Designing a minibinder against TerB

The target is the tellurite resistance protein TerB from Streptomyces.

Target sequence: MSKEIQDWLAQRKAAFRGAPYRDASMAMCALVATADGSVHPAERKRVESLIEGHERLKHFPPDQLLRLFNRHIDRLSGDFRRARGGVLREIAKVRDQPALARAVIRTGVVIAGADGHYAHAERQVIHEVCQLLNVSPTEFGP

Starting binder sequence: MLLSAKQIREALYESAAAAATEATARLFRREARRVRGGGSPRESRRLLRMMRRVDRDERELRRRR

Modelled complex:
Amino acid sequence: MSKEIQDWLAQRKAAFRGAPYRDASMAMCALVATADGSVHPAERKRVESLIEGHERLKHFPPDQLLRLFNRHIDRLSGDFRRARGGVLREIAKVRDQPALARAVIRTGVVIAGADGHYAHAERQVIHEVCQLLNVSPTEFGP
Amino acid sequence: MLLSAKQIREALYESAAAAATEATARLFRREARRVRGGGSPRESRRLLRMMRRVDRDERELRRRR
């Protein structure tokens, strides 16, 4: 296989190991986890499991990911409207990289629907992020 | 540093799972099924065409926002 193809595949893999993907993913998790105004223990555990086992997140130090997530949660638990703008800005870091944008949204879908009982508020957050990232929400189900 | 056929298939399936569109995902999966690992000129040309197609399609998506 030519060096050009190998380099191209390596570059695509490296994008998922970069800071924009890391930051957007943790912001997305926080936004979904606080969709109804509070963070439930089950959602915290889902984020922790994701951090340790997710194919595209397990390459980052778990403590680093948890610190980013908890910082967003702390800010959102205070002044939700003010903090929300910053969270969306972090998610927007992947707007121009469609593959990363879809991966970030899928992360939110996993957090929201892992037990099959996710609220209307979580669905609305996912749809809002789809609009932000210029991705059709129908690609992730109704 | 050369990738084996197995590593190439895994990278292509991984790319399909993260593809920006279903059309691109199908392209990655199709090429993953075809990989033999011998590095033949035909295989290399096919993978280069796939690469160029994906890059073009993703540039189009970025411009549309």

Nothing here was measured: all structures and effects on binding are computed predictions.

Step 1. What does R62L, in the binder's third helix, do to the starting design?

Prediction: Computed binding goes up, and this variant becomes the current lead. Leu62 rests against target Asp96 and Pro98 just as the arginine does, which suggests that a nonpolar surface serves here and a positive charge is unnecessary. Farther off, binder Glu14 trades target Arg56 for Lys13 and Arg17, and binder Ala17 gains a backbone hydrogen bond to Arg56, so the benefit may not be purely local.

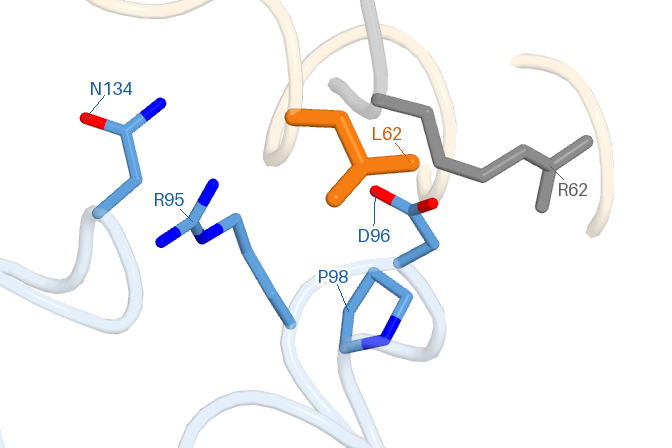
R62L, with the old side chain in gray, the new one in orange, and target Arg95, Asp96, Pro98 and Asn134 in blue. Throughout, dashed lines are the polar contacts of just the one model drawn; some don't hold up in repeat predictions, and the text doesn't count them.

Step 2. How do two loop mutations, A20S and R65Q, affect the current lead?

Prediction: They are predicted to impair binding severely, and neither is kept. In the lead, binder Ala20 lies against target Pro98 and Ala99, while binder Arg65 only grazes target Asn134. A hydroxyl may suit that nonpolar patch poorly, but the variant cannot be placed reliably on the target, so its contacts are unknown.

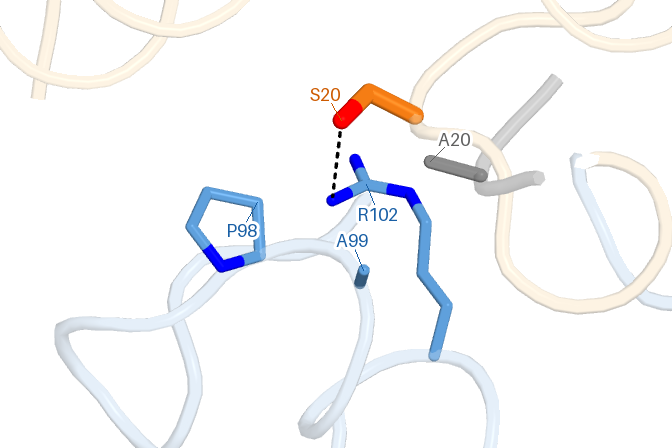
A20S, shown with target Pro98, Ala99 and Arg102.

Step 3. What happens when the third helix takes two glutamines, L48Q and E58Q?

Prediction: Computed binding goes down sharply, and the lead stands. Binder Leu48 normally covers target Glu4 and Ile5, and binder Glu58 forms a salt bridge with target Arg12. Glutamine offers neither leucine's hydrophobic surface nor glutamate's charge. Either loss could explain why no dependable bound arrangement emerges.

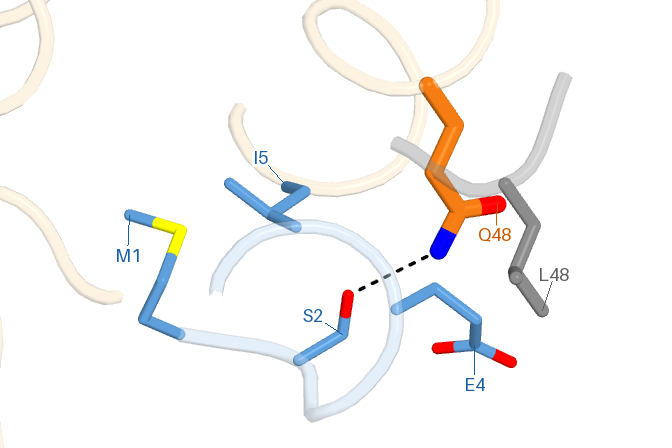
L48Q, shown with target Met1, Ser2, Glu4 and Ile5.

Step 4. What follows from A11V in the first helix together with L61W in the third?

Prediction: The pair is predicted to improve binding, and both join the lead. Binder Val11 keeps alanine's contact with target Leu9. Binder Trp61 stays on target Pro98 and meets Asn134 in place of Arg102. The binder also shifts, bringing its Glu10 onto target Leu9 and into a salt bridge with Lys13, while its Glu14 releases target Lys13 and Arg17. Larger hydrophobic side chains plausibly bury more surface, though the credit cannot be divided.

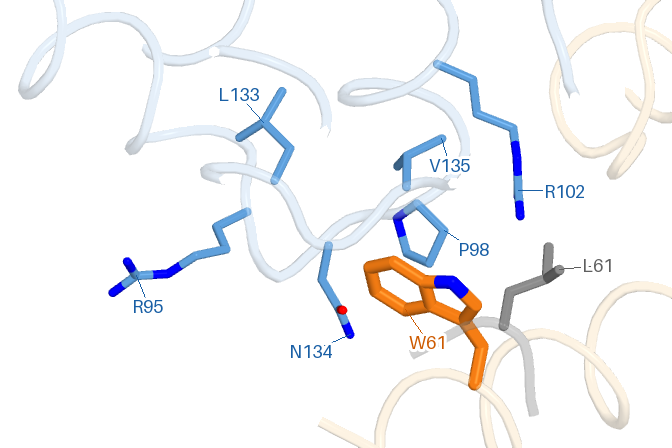
L61W among target residues including Pro98, Arg102 and Asn134.

Step 5. How does the first helix respond to Q7T and A17D?

Prediction: Computed binding holds about level, so the lead is retained. Binder Thr7 contacts target Lys13, where glutamine only brushes Ser2, Gln6 and Leu9. Binder Asp17 gives up alanine's contact with target Phe16 for a salt bridge to Arg56 and a backbone hydrogen bond to Arg106. The binder moves, however, and its Glu10 loses target Leu9 and Lys13, so gains and losses may cancel.

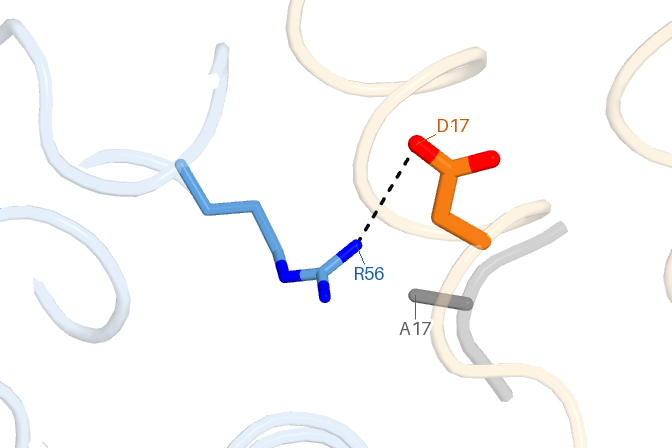
A17D beside target Arg56, with the old binder overlaid on the new pose.

Step 6. What is the effect of T21Q in a loop, plus L48H and W61M in the third helix?

Prediction: Computed binding goes far down, and all three are discarded. In the lead, binder Thr21 skims target Glu139, binder Leu48 covers target Met1, Glu4 and Ile5, and binder Trp61 spans target Pro98 and Asn134. A more polar residue at 48 and the loss of the ring at 61 could weaken two patches at once, but the variant's placement is too uncertain to tell.

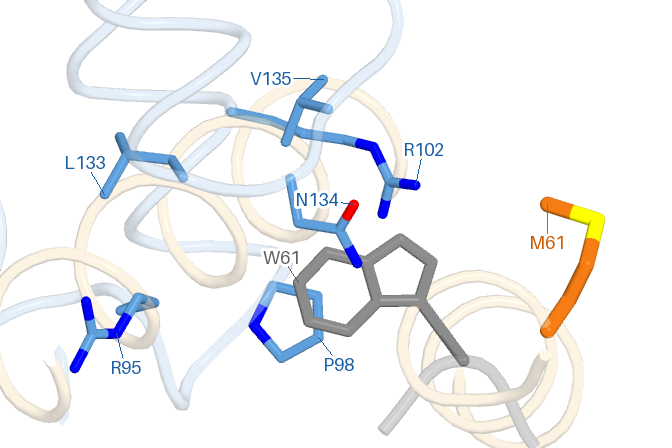
W61M with target Pro98, Arg102 and Asn134, the variant overlaid on the earlier design's pose.

Step 7. What do A17E in the first helix and R34N in the second do?

Prediction: Together they are predicted to impair binding greatly, leaving the lead unchanged. Binder residue 17 moves from target Phe16 to Arg56, without the salt bridge that aspartate makes in step 5. Binder residue 34 has no stable target contact in either form, and binder Glu14 gains a salt bridge to target Arg12. Glutamate may be too long for this spot, but the contacts do not explain so large a drop.

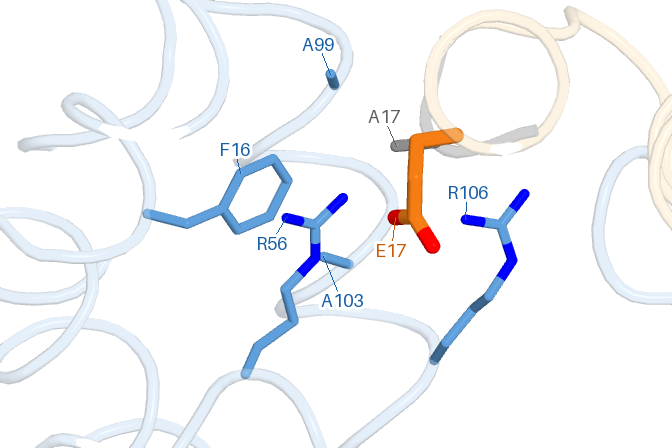
A17E among target residues including Phe16, Arg56 and Arg106.

Step 8. How does Q7T fare when paired with R65Q at the binder's C-terminus?

Prediction: Computed binding goes down, and the pair is dropped. Binder Arg65 lies along target Arg95, despite their like charges, and forms a salt bridge with Asp96. Neutral Gln65 contacts target Asn134 instead. Binder Thr7 again reaches target Lys13 as the binder shifts and its Glu10 disengages. The lost salt bridges are a plausible cause.

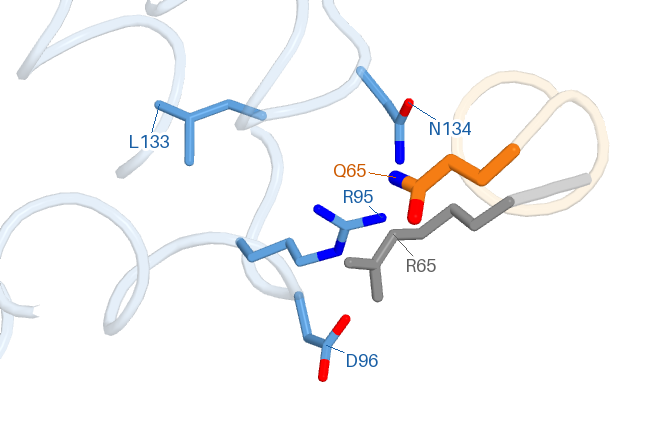
R65Q, shown with target Arg95, Asp96, Leu133 and Asn134.

Step 9. What comes of A20W in a loop and L62V in the third helix?

Prediction: These mutations are predicted to impair binding and are not carried forward. Binder Trp20 leans on target Arg102 and Glu139, which alanine scarcely reaches, while binder residue 62 switches from target Asp96 to Pro98. The binder shifts, and its Glu10 loses target Leu9 and Lys13. The added loop contact apparently fails to offset the changes elsewhere.

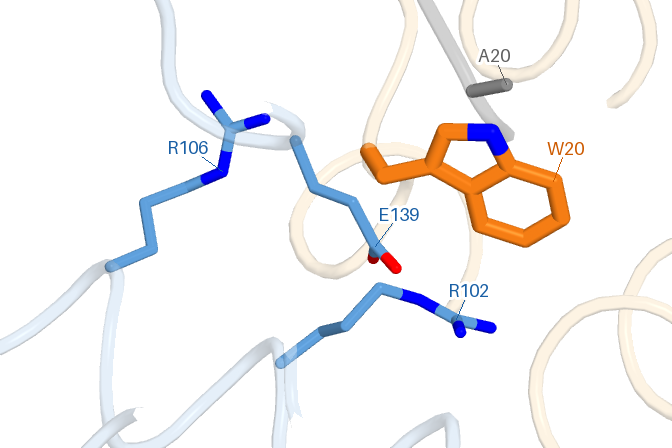
A20W with target Arg102, Arg106 and Glu139, the old binder overlaid on the new pose.

Step 10. What happens with one mutation in each helix, A17D, L27G and S44Y?

Prediction: Computed binding goes up, and all three enter the lead. Binder Asp17 now keeps target Phe16 while pairing its charge with Arg56. Binder Tyr44 lies against target Ser2 and Ile5 and hydrogen bonds to Ser2, where the small serine makes no lasting contact. Binder residue 27 has no steady partner before or after. Elsewhere, binder Glu22 and Asp55 gain target Phe140 and Arg12 respectively, while binder Leu48 loses target Met1 and Ile5. Asp17 and Tyr44 look like the contributors, although neither is tested alone.

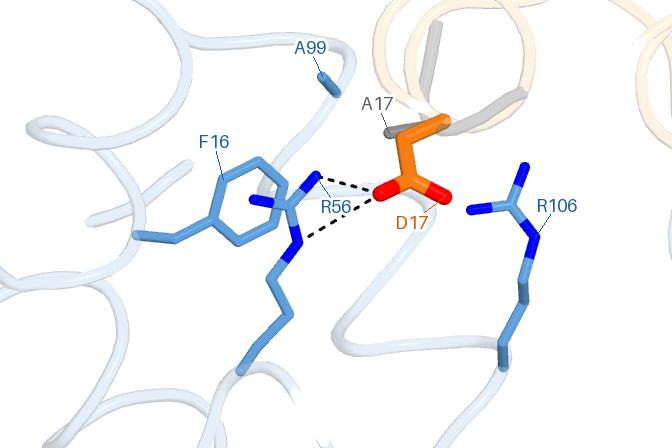
A17D, shown with target Phe16, Arg56, Ala99 and Arg106.

Step 11. How do T21S in a loop and R53K in the third helix affect binding?

Prediction: They are predicted to improve it, and both are kept. Lacking threonine's methyl group, binder Ser21 touches target Glu139 more lightly, and binder residue 53 has no consistent target contact either way. The backbone of binder Ala18 regains a hydrogen bond to target Arg102 lost in step 10, but binder Asp55 loses its salt bridge to target Arg12 and binder Trp61 its hydrogen bond to target Asn134. The contacts give no clear reason for the gain.

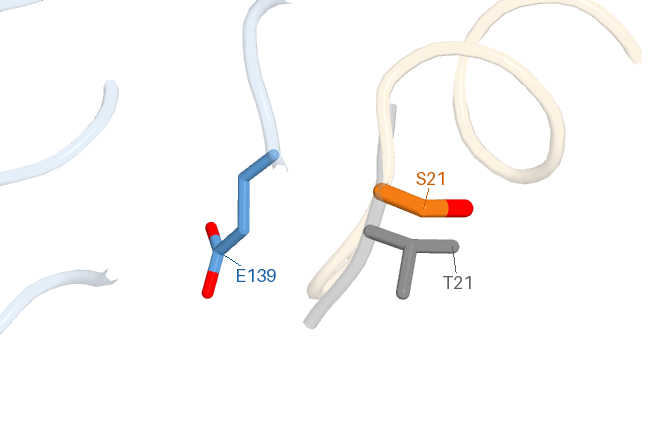
T21S beside target Glu139.

Step 12. What does V54I, in the third helix, do by itself?

Prediction: Computed binding goes down steeply, so Val54 stays. Both side chains sit against target Trp8. With isoleucine, binder Leu47 loses target Ile5 while binder Leu48 gains it, and some polar contacts form elsewhere. The space beside Trp8 may be too tight for an extra carbon, though the contacts alone do not account for the size of the effect.

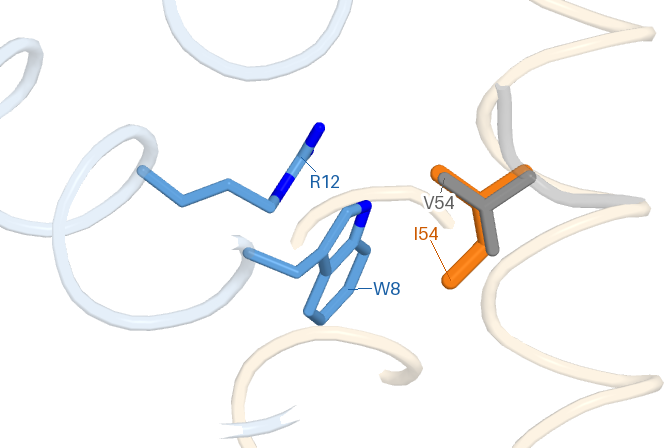
V54I, shown with target Trp8 and Arg12.

Step 13. What results from replacing two third-helix leucines, with L48F and L62I?

Prediction: The combination is predicted to impair binding, and both leucines remain. Binder Phe48 adds target Met1 to the contact with Glu4, but binder Arg52 loses its salt bridge to Glu4 and binder Leu47 leaves target Ile5. Binder Ile62 moves from target Asp96 to Pro98, as valine does in step 9. Side chains that branch next to the backbone may suit this helical position less well, though neither is tried alone.

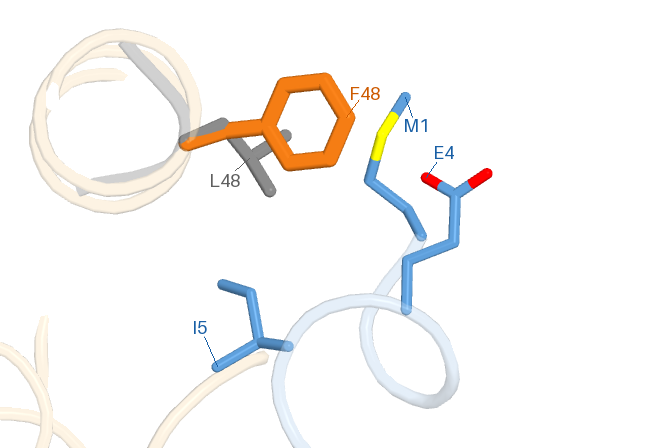
L48F, shown with target Met1, Glu4 and Ile5.

Step 14. What is the effect of E58Q alone?

Prediction: Computed binding goes down by a wide margin, and the lead keeps Glu58. Glutamine still lies on target Pro98, but the salt bridge to target Arg12 becomes a hydrogen bond. Backbone hydrogen bonds from binder Ala18 and Glu22 to target Arg102 and Glu139 also disappear. Since the two side chains are nearly the same shape, charge is probably what matters, and its loss could also account for step 3.

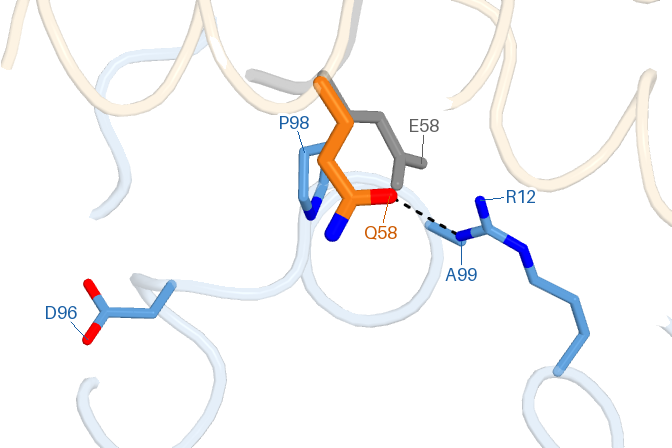
E58Q, shown with target Arg12, Asp96, Pro98 and Ala99.

Step 15. How does the lead respond to S21H in a loop and R29V in the second helix?

Prediction: The two are predicted to impair binding badly, and both are set aside. Binder Ser21 just reaches target Glu139, and binder Arg29 sits near the similarly charged target Arg106. Valine would remove that repulsion, yet no trustworthy complex results. Histidine may crowd the loop, or valine may unsettle the helix, but there are no new contacts to judge by.

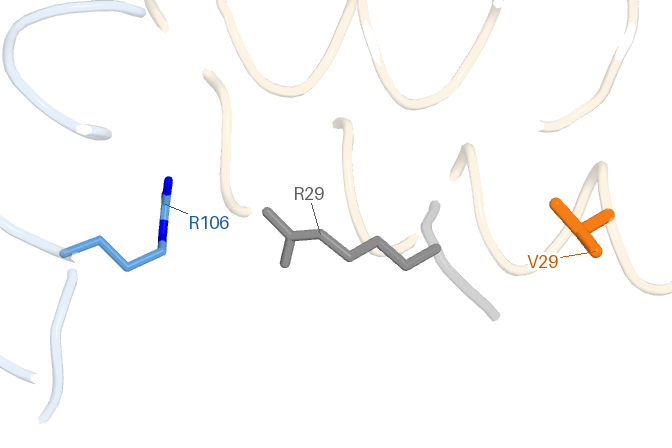
R29V beside target Arg106, with the variant overlaid on the earlier design's pose.

Step 16. What do E14Q in the first helix and M51K in the third do?

Prediction: Computed binding goes down heavily, and neither is adopted. Binder Glu14 contacts target Trp8 and Arg12 and forms a salt bridge with Arg56, whereas Gln14 only brushes Phe16 and Arg56. Binder Lys51 pairs with target Glu4 and stays on Trp8, but lacks methionine's contact with Ile5. The binder shifts and loses its salt bridges to target Lys13 and Arg106. Removing the charge at 14, adding one beside a hydrophobic patch at 51, or both could be responsible.

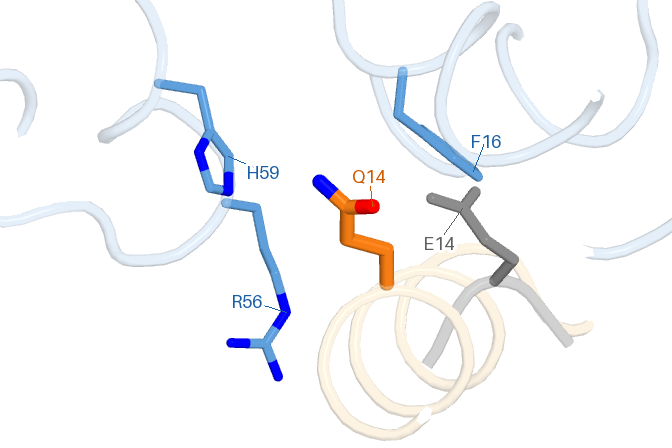
E14Q with target Phe16, Arg56 and His59, the old binder overlaid on the new pose.

The best design overall is the lead from step 11, with computed binding far above that of the start. It carries A11V, A17D, T21S, L27G, S44Y, R53K, L61W and R62L.

Final binder sequence: MLLSAKQIREVLYESADAAASEATARGFRREARRVRGGGSPREYRRLLRMMRKVDRDEREWLRRR

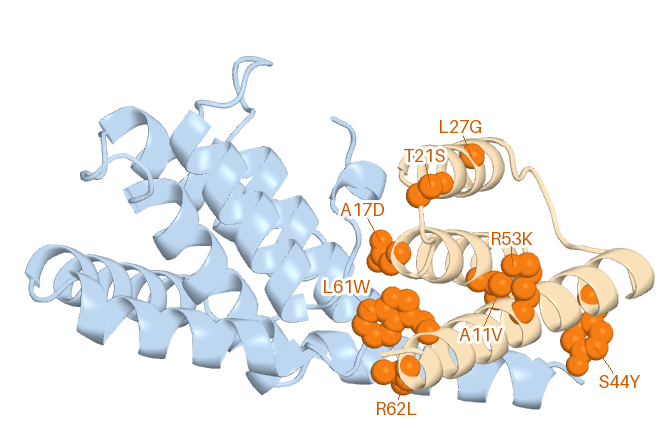
The whole final complex, with the target in pale blue, the binder in pale orange and side chains that differ from the start as orange spheres.

The predictions favor a binder that covers the target's N-terminal helix with largely hydrophobic side chains: Tyr44 and Leu47 on target Ile5, Leu48 on Glu4, Met51 and Val54 on Trp8, and Val11 on Leu9. At a second patch, they favor an aromatic ring at binder position 61, over target Pro98 and Asn134, and leucine at 62, against target Asp96.

Around these patches, they favor acidic binder residues facing the target's basic ones: Glu58 with Arg12, which has the most direct support, then Glu14 and Asp17 with Arg56, Glu10 with Lys13, and Glu22 with Arg106. Binder Arg52 and Arg65 pair with target Glu4 and Asp96, binder Asp55 hydrogen bonds to target Trp8, and the backbone of binder Ala18 and Ala19 holds target Arg102.

The clearest changes to avoid in the binder are neutralizing Glu58 and enlarging Val54 to isoleucine. On the weaker evidence of combined mutations, the predictions also disfavor replacing Glu14, Ala20, Leu48, Met51 or Arg65, and placing glutamate at 17, larger residues at 21, or valine or isoleucine at 62.